Antibody design against Babesia TRM112

The target was the multifunctional methyltransferase subunit TRM112 from Babesia.

Target sequence: MRLITHNLIMCNTDKCVGGYPLRISLSIEDNACKTEPQVLNPQFIRKIIKRMDYPVLVEAAKSIGLQLPSTYSEEDLEDEKFIAHIHHCILEFHVLEATMQCPKCDRVYKVSKGIPNMLHVESVD

Starting antibody Fv, numbered sequentially along its heavy (H:) and light (L:) chains: VH: EVQLVQSGAEVKKPGASVKVSCKASGYGFTDWILHWVRQAPGQGLEWMGRIVPLSGLTNYAQKFQGRVTMTRDTSISTAYMELSRLRSDDTAVYYCARGATGYWGQGTLVTVSS VL: QSVLTQPPSVSEAPRQRVTISCSGSSSLMGKNDVHWYQQLPGKAPKLLIYYDNKRAAGVSDRFSGSKSGTSASLAISGLQSEDEADYYCAAGDLSREALVFGGGTKLTVL

Co-folded model of the target and the binder:
């Protein structure tokens, strides 16, 4: 799972209010994450970062051992180092093994082999 | 039917420890966070902490940090709360609850008598 | 330190309507964050209202929840003697990954 994907997903549990964001807890296993190089497109990164929930991205990055500035300016969008770092965090870093928890209903989701299991679970309340 | 069945009432002396169990049935035990909440006689509800049963990760209320331990055994769908260095103001009914909006166990009375 | 404030007690005559208030900080009283529990004497708490205004399964439509700003309300219409209980509001504290409970309100049906 990449953070660009995590930024878009929300709780899909029946009778939940679409809890967001899901809280990531990275597995302690040695193979819990990996980096896969991707071709950098600076124009795409400048566009997509404005459409993402940036505070959610910062907290998600922190939860998996990455670091992002708490805010960014228009000057940062022209900084090649900042753009490359965002590209790395959202497209190149993969969460392979983790749990995620809904902040509204406490539903637990599993990330396994890089795939978030978002199968619909019926609430029995 | 979703059920959370807790262990029986206990009487303890000050300085002892207590371990309360909560057995889940009728749902996927690892699909939901489990909370522990207590209630002293004539008092309100007090959140103690929570466990993610799939991972074993915990988060404790600061008041209980260093005295409470929450664990689980997924093979028997059972969660545990252990409170150490008991004192008389730990006398309460202890509850497990499945998530913020879920089912509650029946409660376990723990009496700490000097 | 996150706190939810409820009146300690309320009372009303049978078949009348009562409201129970719950107030807290703006960070604690976000959209869909407030839940209500009924606790009968000697029993575990039971969910009545969740996500501000949704009734739990099997809960009578005499019970309703609402929220405006940092104030939430539980309303009970057509009061019956079996409604005598303690009522708690609760909210999720996202920053601490915790639950916060109000002090509870004792309802008496006179």
């Amino acid at each position: 799972m990449r953070l660009i994907t995590h930024n878009l997903i929300m709780c899909n549990t029946d009778k939940c209010v679409g809890g967001y964001p899901l809280r990531i807890s990275l597995s302690i296993e040695d193979n819990a994450c990996k980096t896969e190089p991707q071709v950098l497109n600076p124009q795409f990164i400048r566009k997509i970062i404005k459409r993402m929930d940036y505070p959610v991205l910062v907290e998600a990055a922190k939860s998996i051992g990455l670091q992002l500035p708490s805010t960014y300016s228009e000057e940062d969008l022209e900084d090649e180092k900042f753009i490359a770092h965002i590209h790395h965090c959202i497209l190149e870093f993969h969460v392979l093994e983790a749990t995620m928890q809904c902040p509204k209903c406490d539903r637990v989701y599993k990330v396994s082999k890089g795939i978030p299991n978002m199968l619909h679970v019926e609430s029995v309340d | 039917e979703v059920q959370l069945v807790q262990s029986g009432a206990e009487v303890k002396k000050p300085g002892a420890s207590v371990k309360v169990s909560c057995k889940a049935s009728g749902y996927g035990f690892t699909d939901w966070i489990l909370h522990w909440v207590r209630q002293a006689p004539g008092q309100g509800l007090e959140w103690m902490g929570r466990i993610v049963p799939l991972s074993g990760l915990t988060n404790y209320a600061q008041k209980f940090q260093g005295r409470v331990t929450m664990t689980r055994d997924t093979s028997i769908s059972t969660a545990y709360m252990e409170l150490s260095r008991l004192r008389s103001d730990d006398t309460a009914v202890y509850y497990c609850a499945r998530g913020a909006t879920g089912y509650w166990g029946q409660g376990t009375l723990v009496t700490v008598s000097s | 330190q996150s706190v939810l404030t409820q009146p300690p007690s309320v009372s009303e005559a049978p078949r009348q309507r009562v409201t129970i208030s719950c107030s807290g900080s703006s960070s604690l009283m976000g959209k869909n964050d407030v839940h209500w529990y009924q606790q009968l004497p000697g029993k575990a708490p039971k969910l009545l209202i969740y996500y501000d205004n949704k009734r739990a399964a099997g809960v009578s439509d005499r019970f309703s929840g609402s929220k405006s700003g940092t104030s939430a309300s539980l309303a009970i219409s057509g009061l019956q003697s079996e409604d005598e209980a303690d009522y708690y509001c609760a909210a999720g504290d996202l920053s601490r990954e915790a639950l916060v409970f109000g002090g509870g309100t004792k309802l008496t049906v006179l």

All structures and outcomes here were computed, with each design judged at its predicted interface, and none was measured.

Trial 1 swapped H:Asp31 to Tyr, H:Ser55 to Arg and L:Tyr51 to Trp. On the target, whose residues carry no prefix, H:Asp31 had paired backbones with Val108 and H:Ser55 had grazed Thr99. L:Tyr51 had packed against Cys16, Val17 and Lys104 and hydrogen-bonded to the backbone of Lys104 and Cys105. The set was predicted to be very harmful. No reliable complex emerged, possibly because the larger side chains crowded the interface.

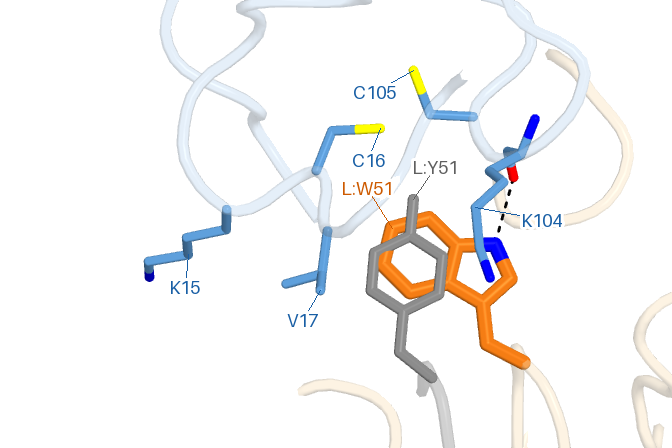
L:Tyr51 to Trp near Cys16, Val17 and Lys104, with the old side chain gray, the new one orange and target residues blue. These views use one predicted model apiece and draw its polar contacts as dashes; the text follows the consensus of the predictions, so the two can differ.

Trial 2 swapped L:Tyr51 to Ser and L:Leu94 to Met. The leucine had rested on Pro103, its backbone bonded to Arg23. This pair was predicted to be harmful. Methionine preserved those contacts, but serine made no lasting ones, and the neighboring contacts shifted. Losing the aromatic ring was the likelier cause.

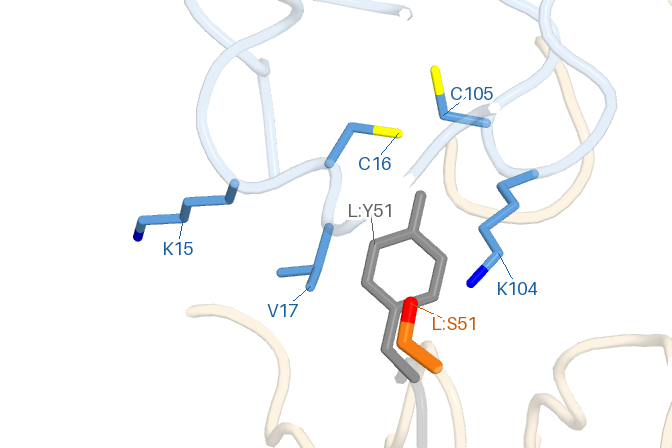
L:Tyr51 to Ser near Cys16, Val17 and Lys104.

Trial 3 swapped H:Leu54 to Phe and L:Tyr50 to Phe. The leucine had packed against Thr99, Val108 and Lys110, while the framework tyrosine had only brushed Lys15. The prediction was a very harmful change, with no dependable pose. A rigid ring may have fitted the leucine's site poorly.

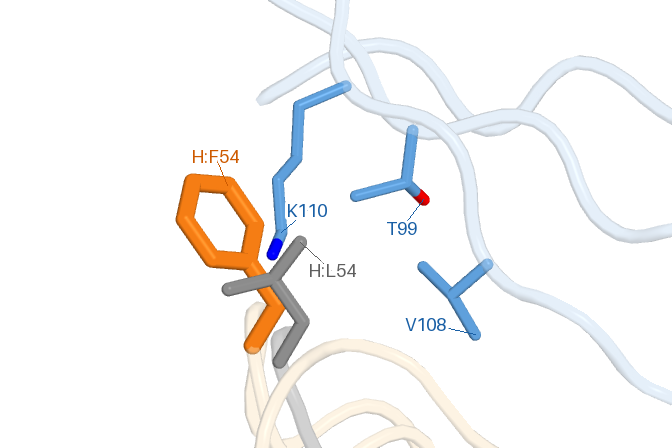
H:Leu54 to Phe near Thr99, Val108 and Lys110.

Trial 4 paired H:Leu54 to Phe with L:Tyr50 to Asp, altering the same contacts. It too was predicted to be very harmful, and the pose was again uncertain. Suspicion fell on the shared swap, although L:Tyr50 had been lost both times as well.

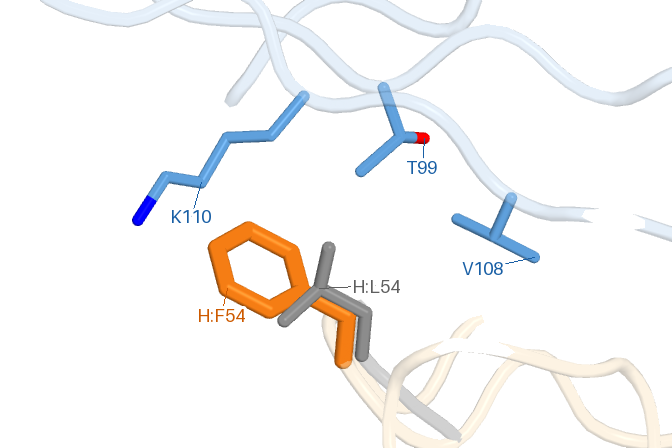
H:Leu54 to Phe beside Thr99, Val108 and Lys110.

Trial 5 swapped H:Thr30 to Ala and L:Lys31 to Ser. The threonine had skimmed Val108, and the lysine's backbone had bonded to Lys104. Together they were predicted to be very harmful. The complex could not be placed reliably, which these modest contacts did not explain.

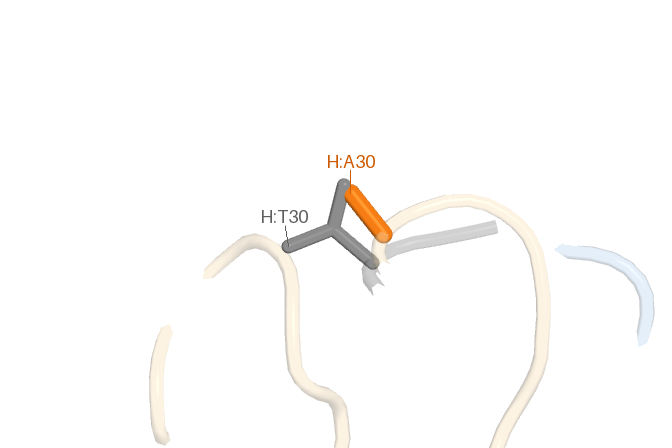
H:Thr30 to Ala, with no target residue close enough to draw.

Trial 6 swapped L:Asn32 to Gln and L:Tyr51 to Trp, both at residues that had leaned on Val17. The combination was predicted to be severely harmful. As in trial 1, tryptophan came with an unsettled pose, suggesting that its double ring was too large here.

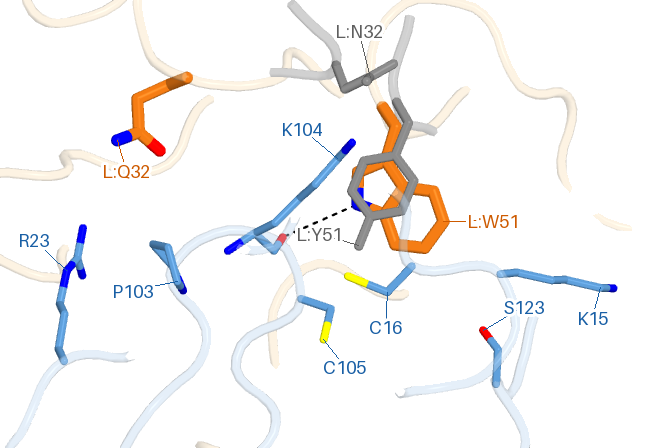
L:Asn32 to Gln and L:Tyr51 to Trp near Lys15, Cys16, Lys104 and Cys105.

Trial 7 swapped H:Tyr103 to Ile and L:Asn32 to Tyr. H:Tyr103 had packed on Val124 and bonded to its backbone, and L:Asn32 had touched Val17. These swaps were predicted to be very harmful. Without a trustworthy pose, added bulk near Val17 was only one possible reason.

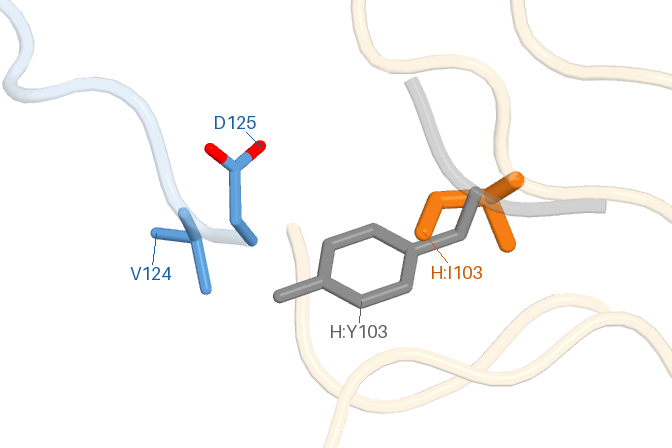
H:Tyr103 to Ile near Val124 and Asp125.

Trial 8 swapped H:Leu54 to Val and L:Glu97 to Leu. The leucine had covered Thr99, Val108 and Lys110, and the glutamate had lain against Arg23. The result was predicted to be very harmful. No convincing complex formed; valine may have reached too little of its patch, or the arginine may have missed its acidic neighbor.

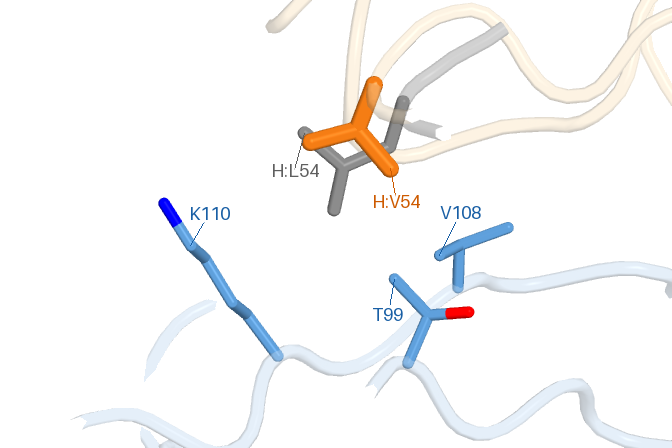
H:Leu54 to Val near Thr99, Val108 and Lys110.

Trial 9 swapped H:Ser55 to Asn, H:Gly99 to Lys and H:Ala100 to Gln. The serine had grazed Thr99, the glycine had brushed Cys105 and Asp106, and the alanine's backbone had bonded to Asp106. The trio was predicted to be helpful and became the parent sequence. H:Asn55 hydrogen-bonded to Thr99, H:Lys99 packed on Asp106 and bonded to it through its backbone, and H:Gln100 reached Cys105 and the Lys104 backbone. Longer polar side chains probably filled unused space, though no single swap could be credited.

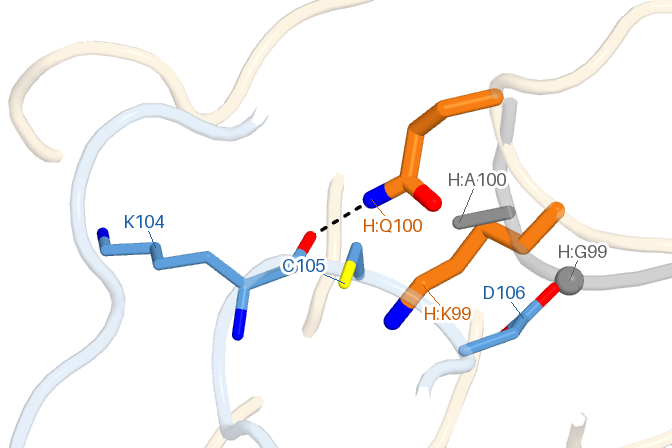
H:Gly99 to Lys and H:Ala100 to Gln near Lys104, Cys105 and Asp106, with the old binder laid onto the new pose.

Trial 10 swapped H:Lys99 to Gly, at the Asp106 contact, and H:Thr101 to Phe, where there had been no regular contact. This was predicted to be very harmful, leaving no credible pose. Glycine had been tolerated in the starting design, so the new ring may have added to the cost of losing lysine.

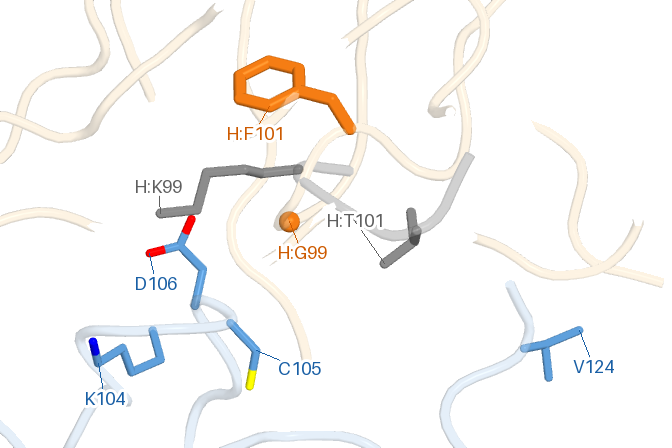
H:Lys99 to Gly and H:Thr101 to Phe near Lys104, Cys105, Asp106 and Val124.

Trial 11 swapped H:Thr30 to Val, H:Tyr103 to Ile and L:Asn32 to Asp. The old residues had skimmed Val108, skimmed Asp125 and packed on Val17, respectively. The set was predicted to be harmless but no improvement, so the parent sequence stayed. Each replacement kept its contact, valine and aspartate probably by matching the old shapes. Tolerance of isoleucine pointed to L:Tyr32 as the trouble in trial 7, although the parent sequence had since changed.

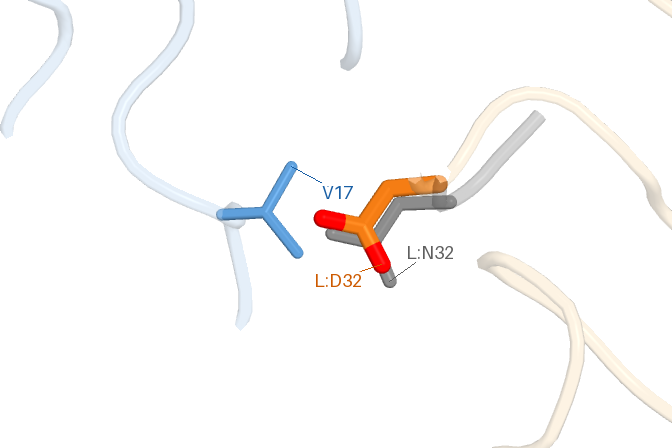
L:Asn32 to Asp beside Val17.

Trial 12 swapped L:Asn32 to Phe and L:Tyr50 to Asn, at the contacts with Val17 and Lys15. A harmful effect was predicted. Neither replacement held onto the target, and L:Lys31 lost its bond to Lys104. Having now fared poorly with Gln, Tyr and Phe, position L:32 seemed to prefer a compact residue.

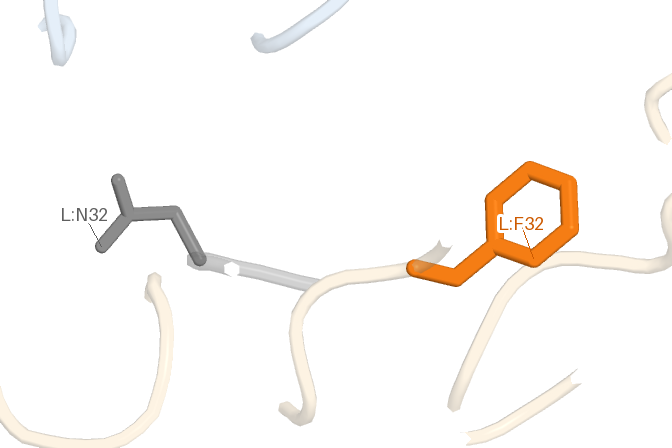
L:Asn32 to Phe, with the old binder laid onto the new pose and no target residue close enough to draw.

Trial 13 swapped H:Thr101 to Asn and L:Ala98 to Ser, neither old residue having had a consistent target contact. The pair was predicted to be helpful and was carried forward. H:Asn101 only grazed Val124, and L:Ser98 made no lasting contact. However, H:Trp32 and H:Lys99 now packed on Cys105, and the lysine traded its backbone bond to Asp106 for a bond to the Lys104 backbone. The benefit was probably indirect, through loop positioning.

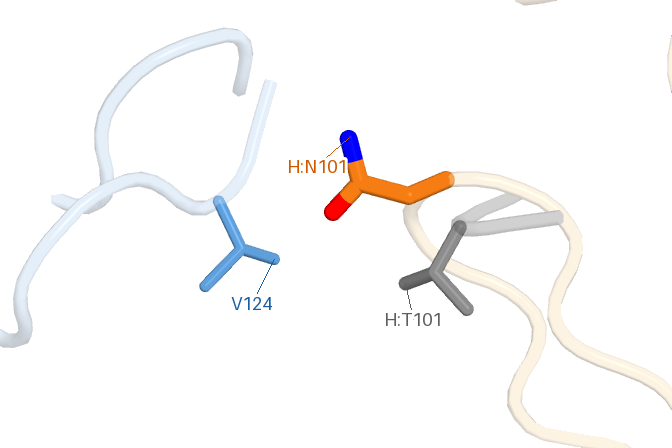
H:Thr101 to Asn near Val124.

Trial 14 swapped H:Tyr103 to Ser and L:Ser95 to Gly. In this parent sequence the tyrosine had bonded to the Val124 backbone, and the serine had brushed Arg23. The change was predicted to be very harmful. Glycine still brushed Arg23, but H:Ser103 lost touch with the target, and contacts with Cys105, Lys104 and Val17 disappeared elsewhere. Since isoleucine had been tolerated at H:103, lost bulk or a floppier light-chain loop was more plausible than the missing bond alone.

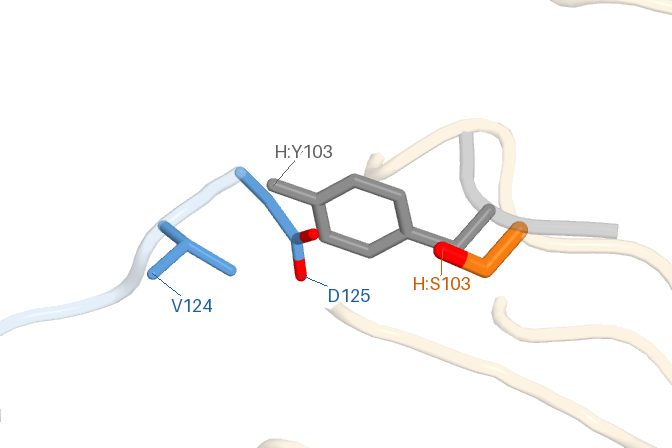
H:Tyr103 to Ser near Val124 and Asp125.

Trial 15 swapped H:Asp31 to Glu, H:Asn101 to Ser and L:Tyr51 to His. These residues had, in turn, paired backbones with Val108, grazed Val124, and packed on Cys16, Val17 and Lys104. The three were predicted to be very harmful. H:Glu31 gained a salt bridge with Arg107, H:Ser101 brushed Lys15, and L:His51 exchanged the ring's packing for a bond to the Lys15 backbone. Meanwhile, heavy-chain packing on Cys105 vanished, as did a salt bridge from H:Lys99 to Asp106. The new polar contacts apparently could not repay these central losses.

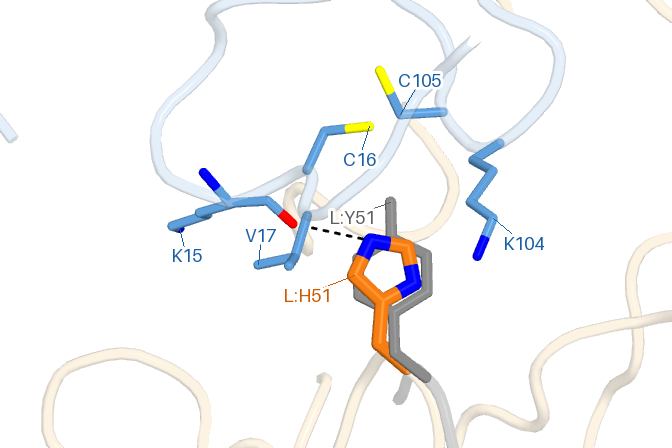
L:Tyr51 to His near Lys15, Cys16, Val17 and Lys104.

Trial 16 swapped L:Tyr51 to Phe and L:Ala56 to Pro. The tyrosine had packed on Cys16, Val17 and Lys104, while the alanine had no stable contact. This was predicted to be helpful, giving a new parent sequence. Phenylalanine kept that packing and added Cys105. H:Trp32 and H:Arg98 engaged Glu122, while H:Tyr103 released Val124. The ring seemed to matter more than its hydroxyl, though proline, still without a target contact, may have contributed by stiffening its loop.

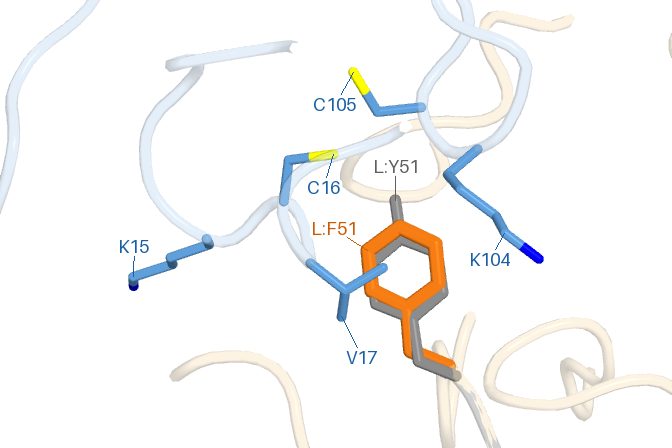
L:Tyr51 to Phe near Cys16, Val17, Lys104 and Cys105.

Trial 17 swapped H:Thr30 to Asp and L:Arg96 to Tyr. The threonine had skimmed Val108, and the arginine had not consistently touched the target. The pair was predicted to be very harmful. No reliable pose remained, and the old contacts offered no clear reason.

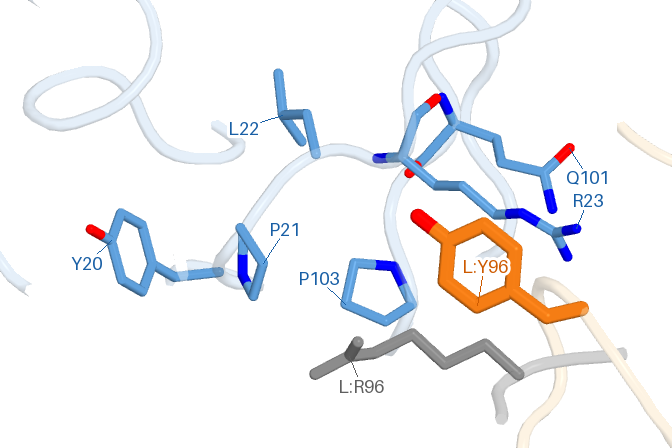
L:Arg96 to Tyr near Pro21, Arg23 and Pro103, with the variant laid onto the earlier design's pose.

The best design came from trial 16 and was predicted to be far better than the start, with a confidently modelled interface. It carried H:Asn55, H:Lys99, H:Gln100, H:Asn101, L:Phe51, L:Pro56 and L:Ser98.

Final sequence: VH: EVQLVQSGAEVKKPGASVKVSCKASGYGFTDWILHWVRQAPGQGLEWMGRIVPLNGLTNYAQKFQGRVTMTRDTSISTAYMELSRLRSDDTAVYYCARKQNGYWGQGTLVTVSS VL: QSVLTQPPSVSEAPRQRVTISCSGSSSLMGKNDVHWYQQLPGKAPKLLIYFDNKRPAGVSDRFSGSKSGTSASLAISGLQSEDEADYYCAAGDLSRESLVFGGGTKLTVL

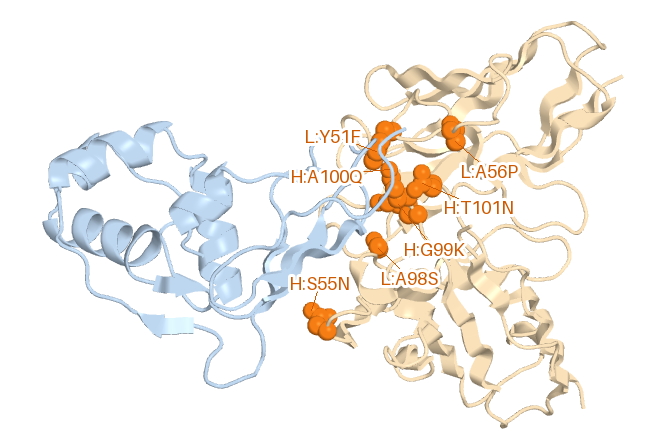
The whole final complex, with the target pale blue, the binder pale orange and side chains that differ from the start as orange spheres.

The predictions favored a binder centered on the target's Lys104 to Val108 stretch. H:Asp31 and H:Ile33 paired backbones with it, H:His35 and H:Lys99 bonded to Asp106, and H:Trp32 and H:Gln100 covered Cys105. Complementary charges set L:Asp33 against Lys104, H:Lys99 against Asp106, H:Arg98 against Glu122 and L:Glu97 against Arg23. The Cys16 and Val17 patch suited a single, largely nonpolar ring at L:51, best represented by phenylalanine, beside a compact Asn or Asp at L:32. The strand surface around Thr99 and Val108 suited leucine at H:54 and a hydrogen-bonding asparagine at H:55.

With the caution that every swap was tested alongside others, the predictions argued against Trp, Ser or His at L:51, larger residues at L:32, Phe or Val at H:54, and peripheral polar contacts gained at the expense of packing around Cys105.